# Side-chain swaps in a minibinder for methylmalonyl-CoA epimerase

The target was methylmalonyl-CoA epimerase from unclassified Candidatus Tectomicrobia, possibly a single domain of it.

Target sequence: MFKEVHHIGIAAADMEAALRLYVEGAGARLIGREPSRDGTMEIAMLWLGNAFLEILAPRQGESAIRKFIERRGEGLHHVAYEVADIEGEFARLKSAGCELIDEKPRPGAMGSTIAFLKPKSTGGVLWELVVPGAGERKG

Starting binder: MNLTKEELIAESIEEAEEELDDLEDADFAVAYGMGRSGNADNPEQLKKDRAKRKEYAEGIRYLERVIAFLKSL

This is the structural model for those sequences.
């Protein structure tokens, strides 16, 4: 069963504007920001006191996040749920009719294990499951 | 139920756009996983990821052309 919301992914066309809104406007704390490995987007992690906000912004060239913004606009992109047993949750959700994007969970950031589910089977919302890494700070 | 030509075209566009959303979300999930943490230490997974992204990109391009054609009618 899901323990809690781990983070909310937010598609933003302009990282600096999003940081002003969430840091100065909402009081979230910037934990860090970095480009994706392929350099096509920048990712910022913000702490809001009980969950992270993950800002995803395009940098240059084509990227999945730019295509999302072009067709579906800025805003909510995905929700990540913290789980204790990602393999067990996969099996449970699969037997309930949900479909996984990957065949199995994969490594994520900071030693985490992650998996995405297809939005068609989750009410139109892109779901991510997360088992946080041992060194992850929640504050 | 009898659909007009315009209604059938609109429904076909809507269905194709839903499929395009699904492919783009799948491509994002693979790209996101490739770009975070220790996947660089798993060359077989990287090979699978690249193949999936290529397949998704081909499907996305195809659906984009189908949608453009339908909207031109």
């Amino acid at each position: 069963m899901f323990k809690e919301v781990h983070h909310i992914g937010i598609a933003a066309a302009d990282m600096e504007a999003a940081l002003r809104l969430y840091v100065e406007g909402a009081g979230a704390r910037l934990i860090g920001r970095e480009p994706s490995r392929d350099g096509t987007m920048e990712i910022a992690m913000l702490w809001l006191g009980n969950a992270f906000l993950e800002i995803l912004a395009p940098r240059q060239g084509e990227s999945a996040i730019r295509k999302f913004i072009e067709r579906r606009g800025e805003g909510l992109h995905h929700v990540a749920y913290e789980v204790a047993d990602i393999e067990g949750e996969f099996a449970r959700l699969k037997s309930a009719g949900c479909e996984l994007i990957d065949e199995k969970p994969r490594p994520g950031a900071m030693g985490s294990t992650i998996a995405f589910l297809k939005p068609k089977s989750t009410g139109g919302v892109l779901w991510e499951l997360v088992v946080p890494g041992a060194g992850e700070r929640k504050g | 139920m009898n659909l007009t030509k315009e209604e059938l075209i609109a429904e076909s566009i809507e269905e194709a756009e839903e499929e395009l959303d699904d492919l783009e979300d799948a491509d994002f999930a693979v790209a996101y996983g490739m770009g975070r943490s220790g996947n660089a230490d798993n060359p077989e997974q990287l090979k699978k990821d690249r193949a999936k992204r290529k397949e998704y990109a081909e499907g996305i391009r195809y659906l984009e052309r189908v949608i453009a054609f339908l909207k031109s009618l």

All structures and binding effects described here were computed, and none was measured.

## D22Q

D22, in the binder's first helix, only grazed the target's K120. Following D22Q, the target was predicted to be bound about as well as by the current lead, still the starting design. The glutamine lay against the target's P119 and K120 and hydrogen-bonded to the K120 backbone, perhaps too peripheral a contact to matter. The swap was not kept.

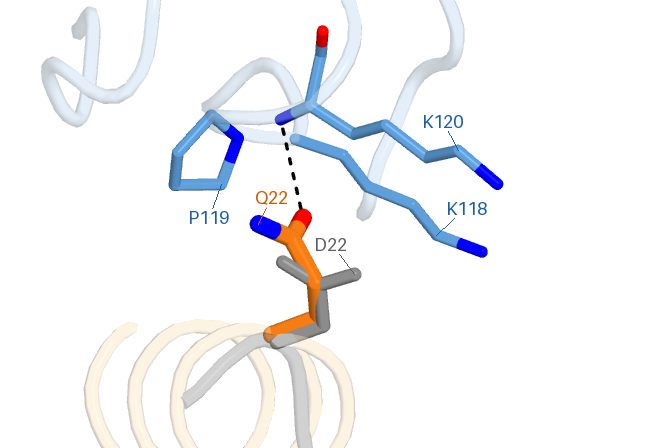
D22Q beside the target's K118, P119 and K120, with the old side chain gray, the new one orange and target residues blue. Here and below, any dashes link polar atoms that lie close in one sampled model; the description keeps to bonds found in a majority of the models.

## R36I

The binder's loop residue R36 rested on the target's I43, G108 and A109 and formed a salt bridge with its E54. In simulations of the complex, the R36I mutant was predicted to bind about as favorably as the current lead, which stayed. Isoleucine preserved the packing without the salt bridge, suggesting that the charge pair contributed little.

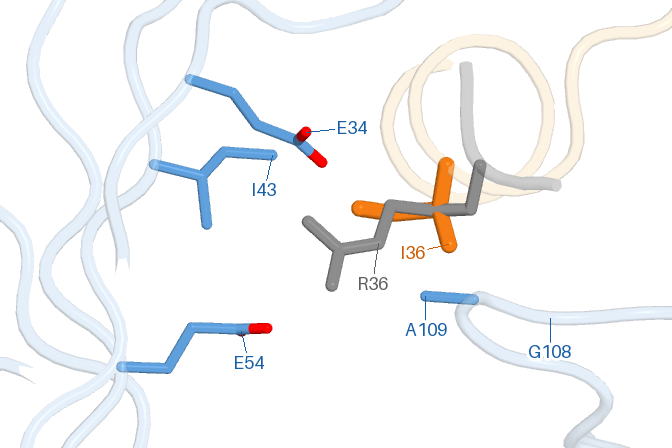
R36I with the target's E34, I43, E54, G108 and A109.

## E24P

E24, in the binder's first helix, lay along the target's R71 and paired with its charge. Computed scoring placed E24P below the current lead, and it was dropped. Proline still touched R71 but could not form the salt bridge. It also lacks the amide hydrogen that a helix needs, so both lost charge and backbone strain may have contributed.

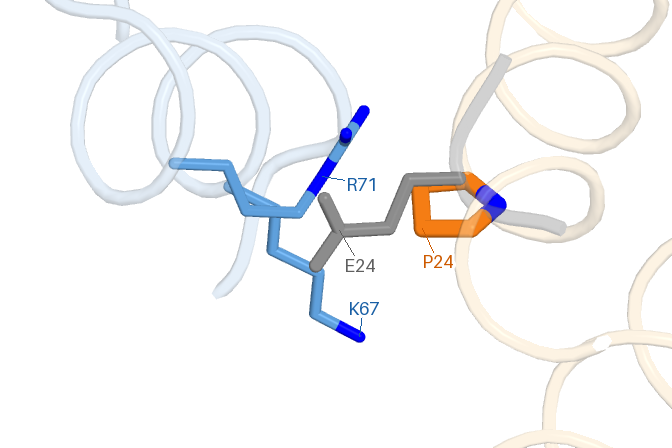
E24P with the target's K67 and R71.

## A40P

A40, in the binder's loop, just brushed the target's R37. The binder carrying A40P roughly matched the current lead in predicted binding and was set aside. Proline made the same marginal contact, and the loop apparently tolerated its rigid ring.

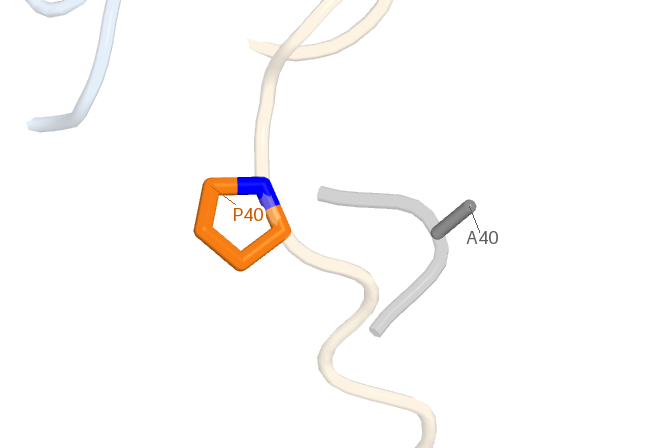
A40P, with the old binder laid onto the new pose and no target residue close enough to draw.

## A40W

The same alanine, at the fringe of the target's R37, became tryptophan. Were the binder to take on A40W, the expected result would be little change in binding, so alanine stayed. The indole settled against the target's R37 and D38, but covering these polar loop residues seemed to earn little.

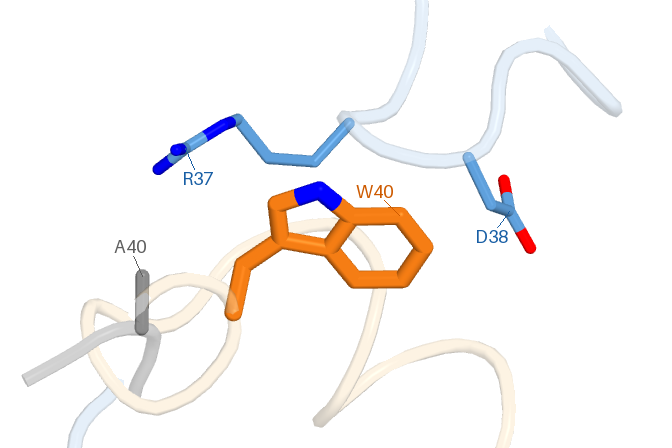
A40W with the target's R37 and D38.

## M34Q

M34, late in the binder's first helix, made glancing contact with the target's R37 and R106. After M34Q, predicted binding was about that of the current lead, and the swap was left behind. Glutamine stayed equally distant from both arginines, which probably made its polarity unimportant.

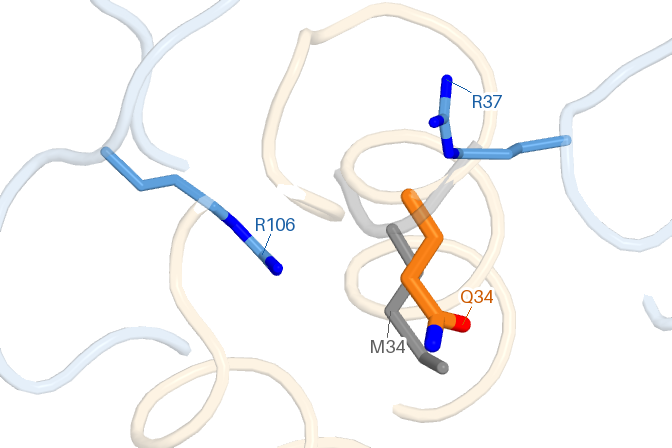
M34Q with the target's R37 and R106.

## G33Y

G33, in the binder's first helix, scarcely reached the target's R106 and P107. In simulations, the G33Y mutant was expected to bind about as favorably as the current lead, and it was not retained. Tyrosine packed against the target's D102, R106, I114 and F116 and hydrogen-bonded to the F116 backbone. Accommodating so large a ring may have offset those gains.

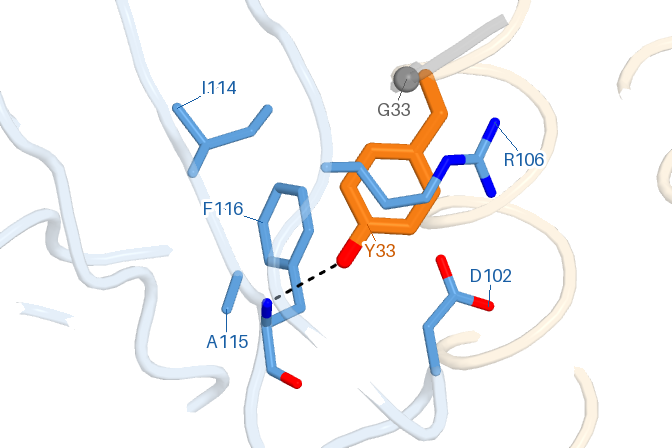
G33Y with the target's D102, R106, I114, A115 and F116.

## R36E

This swap reversed the charge of the binder's R36, which contacted the target's I43, E54, G108 and A109. Computed scoring put R36E about level with the current lead, so arginine remained. Glutamate held only the I43 contact. Together with R36I, this suggested that the position needed neither a positive charge nor much packing.

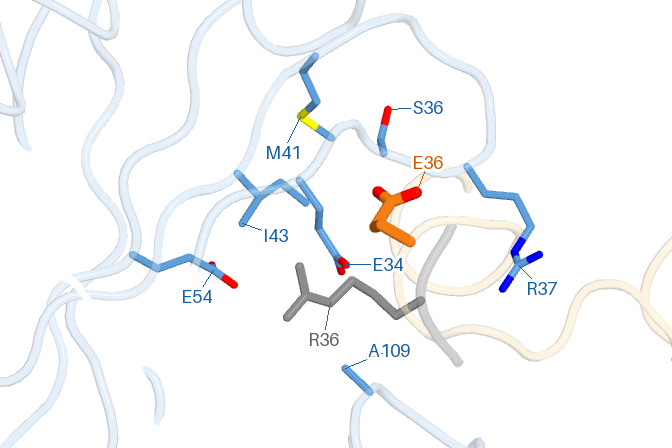
R36E with the target's E34, S36, R37, M41, I43, E54 and A109.

## D49E

D49, in the binder's second helix, formed a salt bridge with the target's R106. The binder carrying D49E was predicted to perform much like the current lead and went no further. The longer acid kept the bridge, presumably because the flexible arginine could meet either side chain.

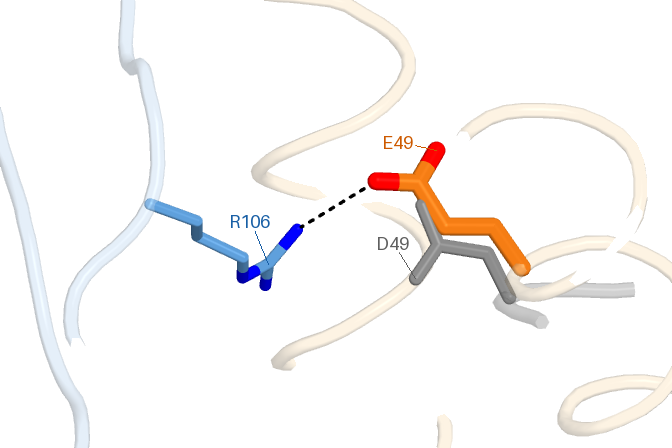
D49E with the target's R106.

## G33M

Methionine replaced the binder's G33, which lay at the edge of the target's R106 and P107. With G33M, the expected result was essentially unchanged binding, and the current lead stood. Methionine reached the target's R106, I114 and F116, but the binder's D25, A26 and Y32 lost packing against the target's L126, I101 and I114, respectively. The long side chain may simply have traded contacts with its neighbors.

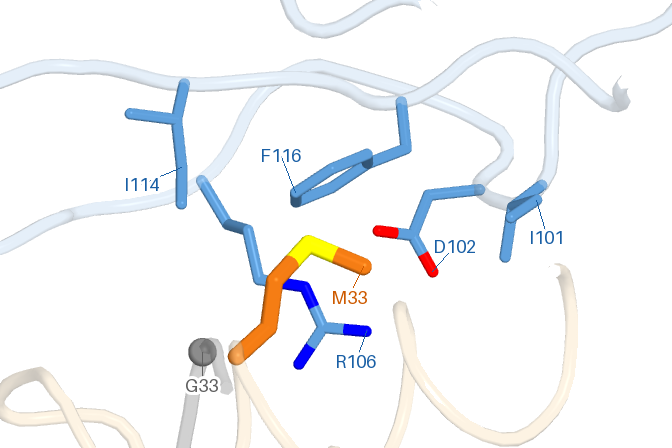
G33M with the target's I101, D102, R106, I114 and F116.

## G33V

The same binder glycine, only lightly touching the target's R106 and P107, next became valine. Following G33V, the target was predicted to be bound better than by the current lead, and this mutant took its place. Valine packed against the target's R106, I114 and F116. Farther along the helix, the binder's D22 and E24 gained salt bridges to the target's K120 and R72, while its L20 and D21 lost contacts with R71.

Tyrosine and methionine had reached the same patch without benefit, so contact alone did not explain the gain. A compact, branched side chain probably filled the space with less crowding.

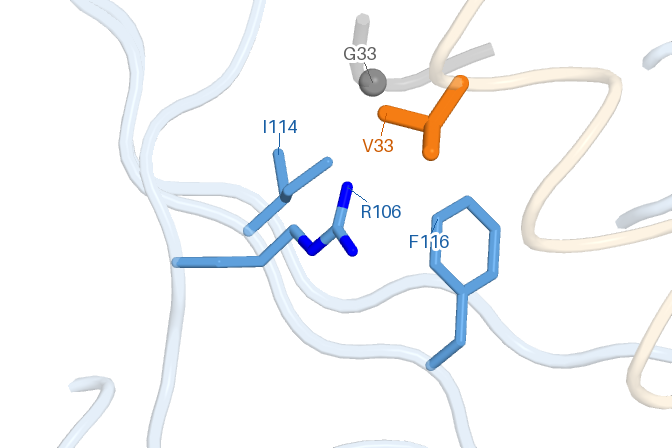
G33V with the target's R106, I114 and F116.

## A31E

A31, in the binder's first helix, was only just in contact with the target's A64. In simulations, the A31E mutant was predicted to bind more favorably than the current lead, and the swap was carried forward alongside G33V. Glutamate packed against the target's S63 and A64 and hydrogen-bonded to the A64 backbone. A64 begins a helix, where free backbone amides suit a carboxylate, so the glutamate plausibly acted as a cap. The pose also shifted, restoring the binder's L20 and D21 contacts with the target's R71 and losing the new D22 and E24 bridges, so the benefit may not have been purely local.

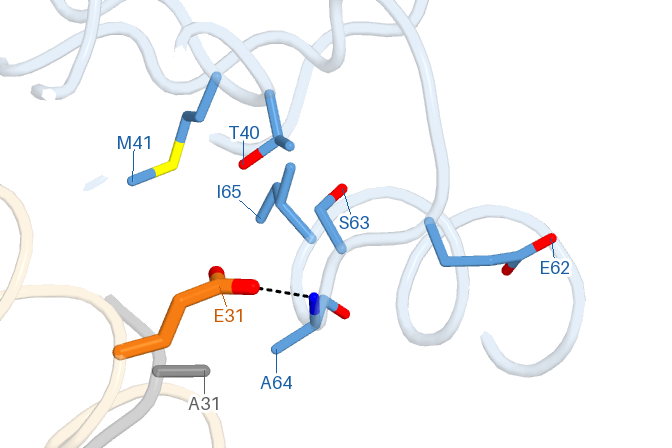
A31E with the target's T40, M41, E62, S63, A64 and I65.

## D27I

D27, a turn earlier in the binder's helix, also skimmed the target's A64. Computed scoring placed D27I below the current lead, and it was discarded. Isoleucine came no closer to A64, and the contacts did not explain the loss. One possibility was that it left a hydrophobic group exposed where an acid had been comfortable.

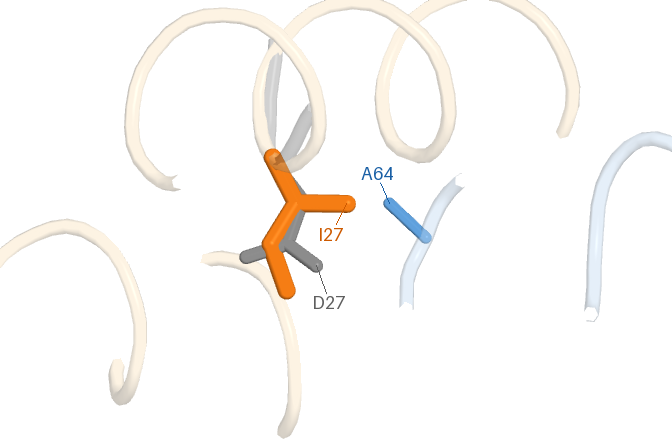
D27I with the target's A64.

## E17Q

E17, in the binder's first helix, had a tenuous contact with the target's R71. The binder carrying E17Q about equaled the current lead in predicted binding and was not adopted. Glutamine made no persistent target contact, suggesting that this position lay outside the useful interface.

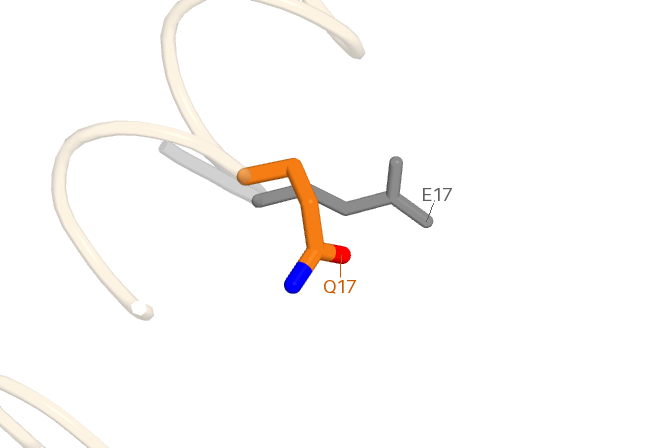
E17Q, with no target residue near enough to draw.

## N39Y

In the current lead, the binder's loop residue N39 hydrogen-bonded to the target's R106 and rested on its P107. With N39Y, the expected result was an improvement in binding, and the mutant became the current lead. Tyrosine left those partners for the target's R37, and the binder's E24 regained its bridge to R72. Meanwhile, the binder's V33, R36 and A40 lost packing against the target's I114, A109 and R37, respectively. An aromatic ring lies well against arginine and may have outweighed those losses, although A40W had touched R37 without benefit.

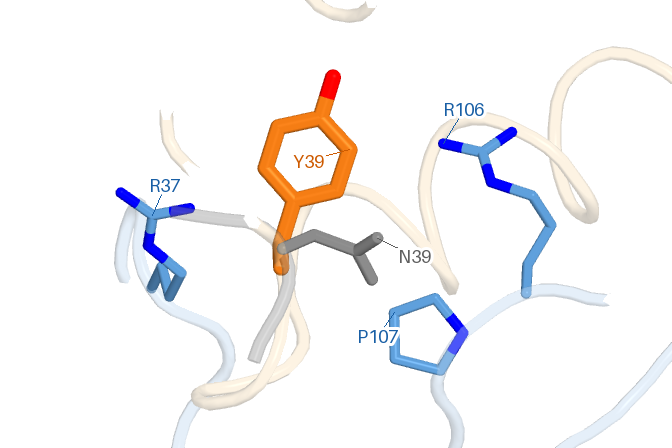
N39Y with the target's R37, R106 and P107.

## V33A

The binder's V33 now sat against the target's R106 and P107. Following V33A, the target was predicted to be bound worse than by the current lead, so valine stayed. Alanine touched only R106. In the binder's second helix, Q45 lost its packing on the target's R106, and K52 its salt bridge to the target's D102. A methyl group was probably too small to support this corner of the interface.

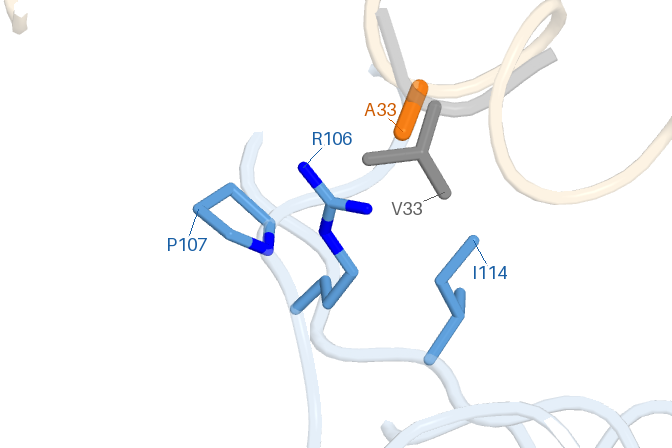
V33A with the target's R106, P107 and I114.

## The final design

The best design carried A31E+G33V+N39Y. Its predicted binding was far better than that of the starting design, and its interface was modelled with confidence.

Final binder: MNLTKEELIAESIEEAEEELDDLEDADFAVEYVMGRSGYADNPEQLKKDRAKRKEYAEGIRYLERVIAFLKSL

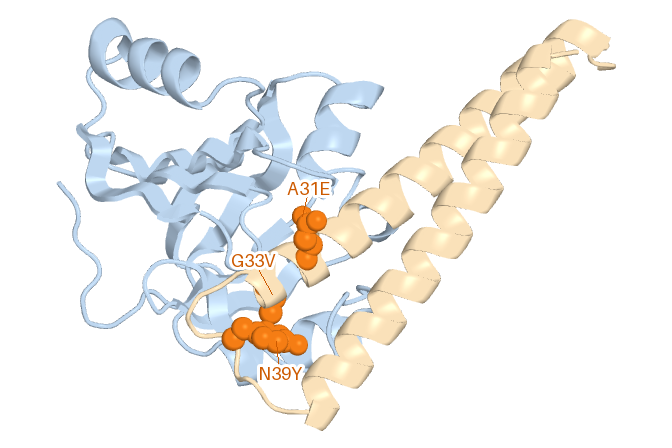
The final complex, with the target pale blue, the binder pale orange and the side chains that differ from the start as orange spheres.

## What the predictions favor

The predictions favored a binder helix with a hydrophobic center and an acidic flank. The binder's F28 sat among the target's L56, A64, H77, F116 and L126, while its A26 and A29 covered the target's I101. The binder's Y32 packed against the target's I43, I114 and F116 and hydrogen-bonded to E54. On the flank, the binder's D21, E24 and D25 paired with the target's R71 and R72, and from the second helix, D49 and K52 paired with the target's R106 and D102. Of these binder positions, only 24 and 49 were varied, so the importance of the others was inferred from structure.

The preferred swaps were glutamate at binder position 31, facing the start of a target helix, compact valine at 33, against the target's R106, and tyrosine at 39, against its R37. Binder positions 17, 22, 34, 36, 40 and 49 tolerated the swaps tried without a predicted gain. The predictions argued against proline at 24, isoleucine at 27 and trimming 33 to alanine, and bulkier side chains at 33 or 40 added contacts without improving expected binding.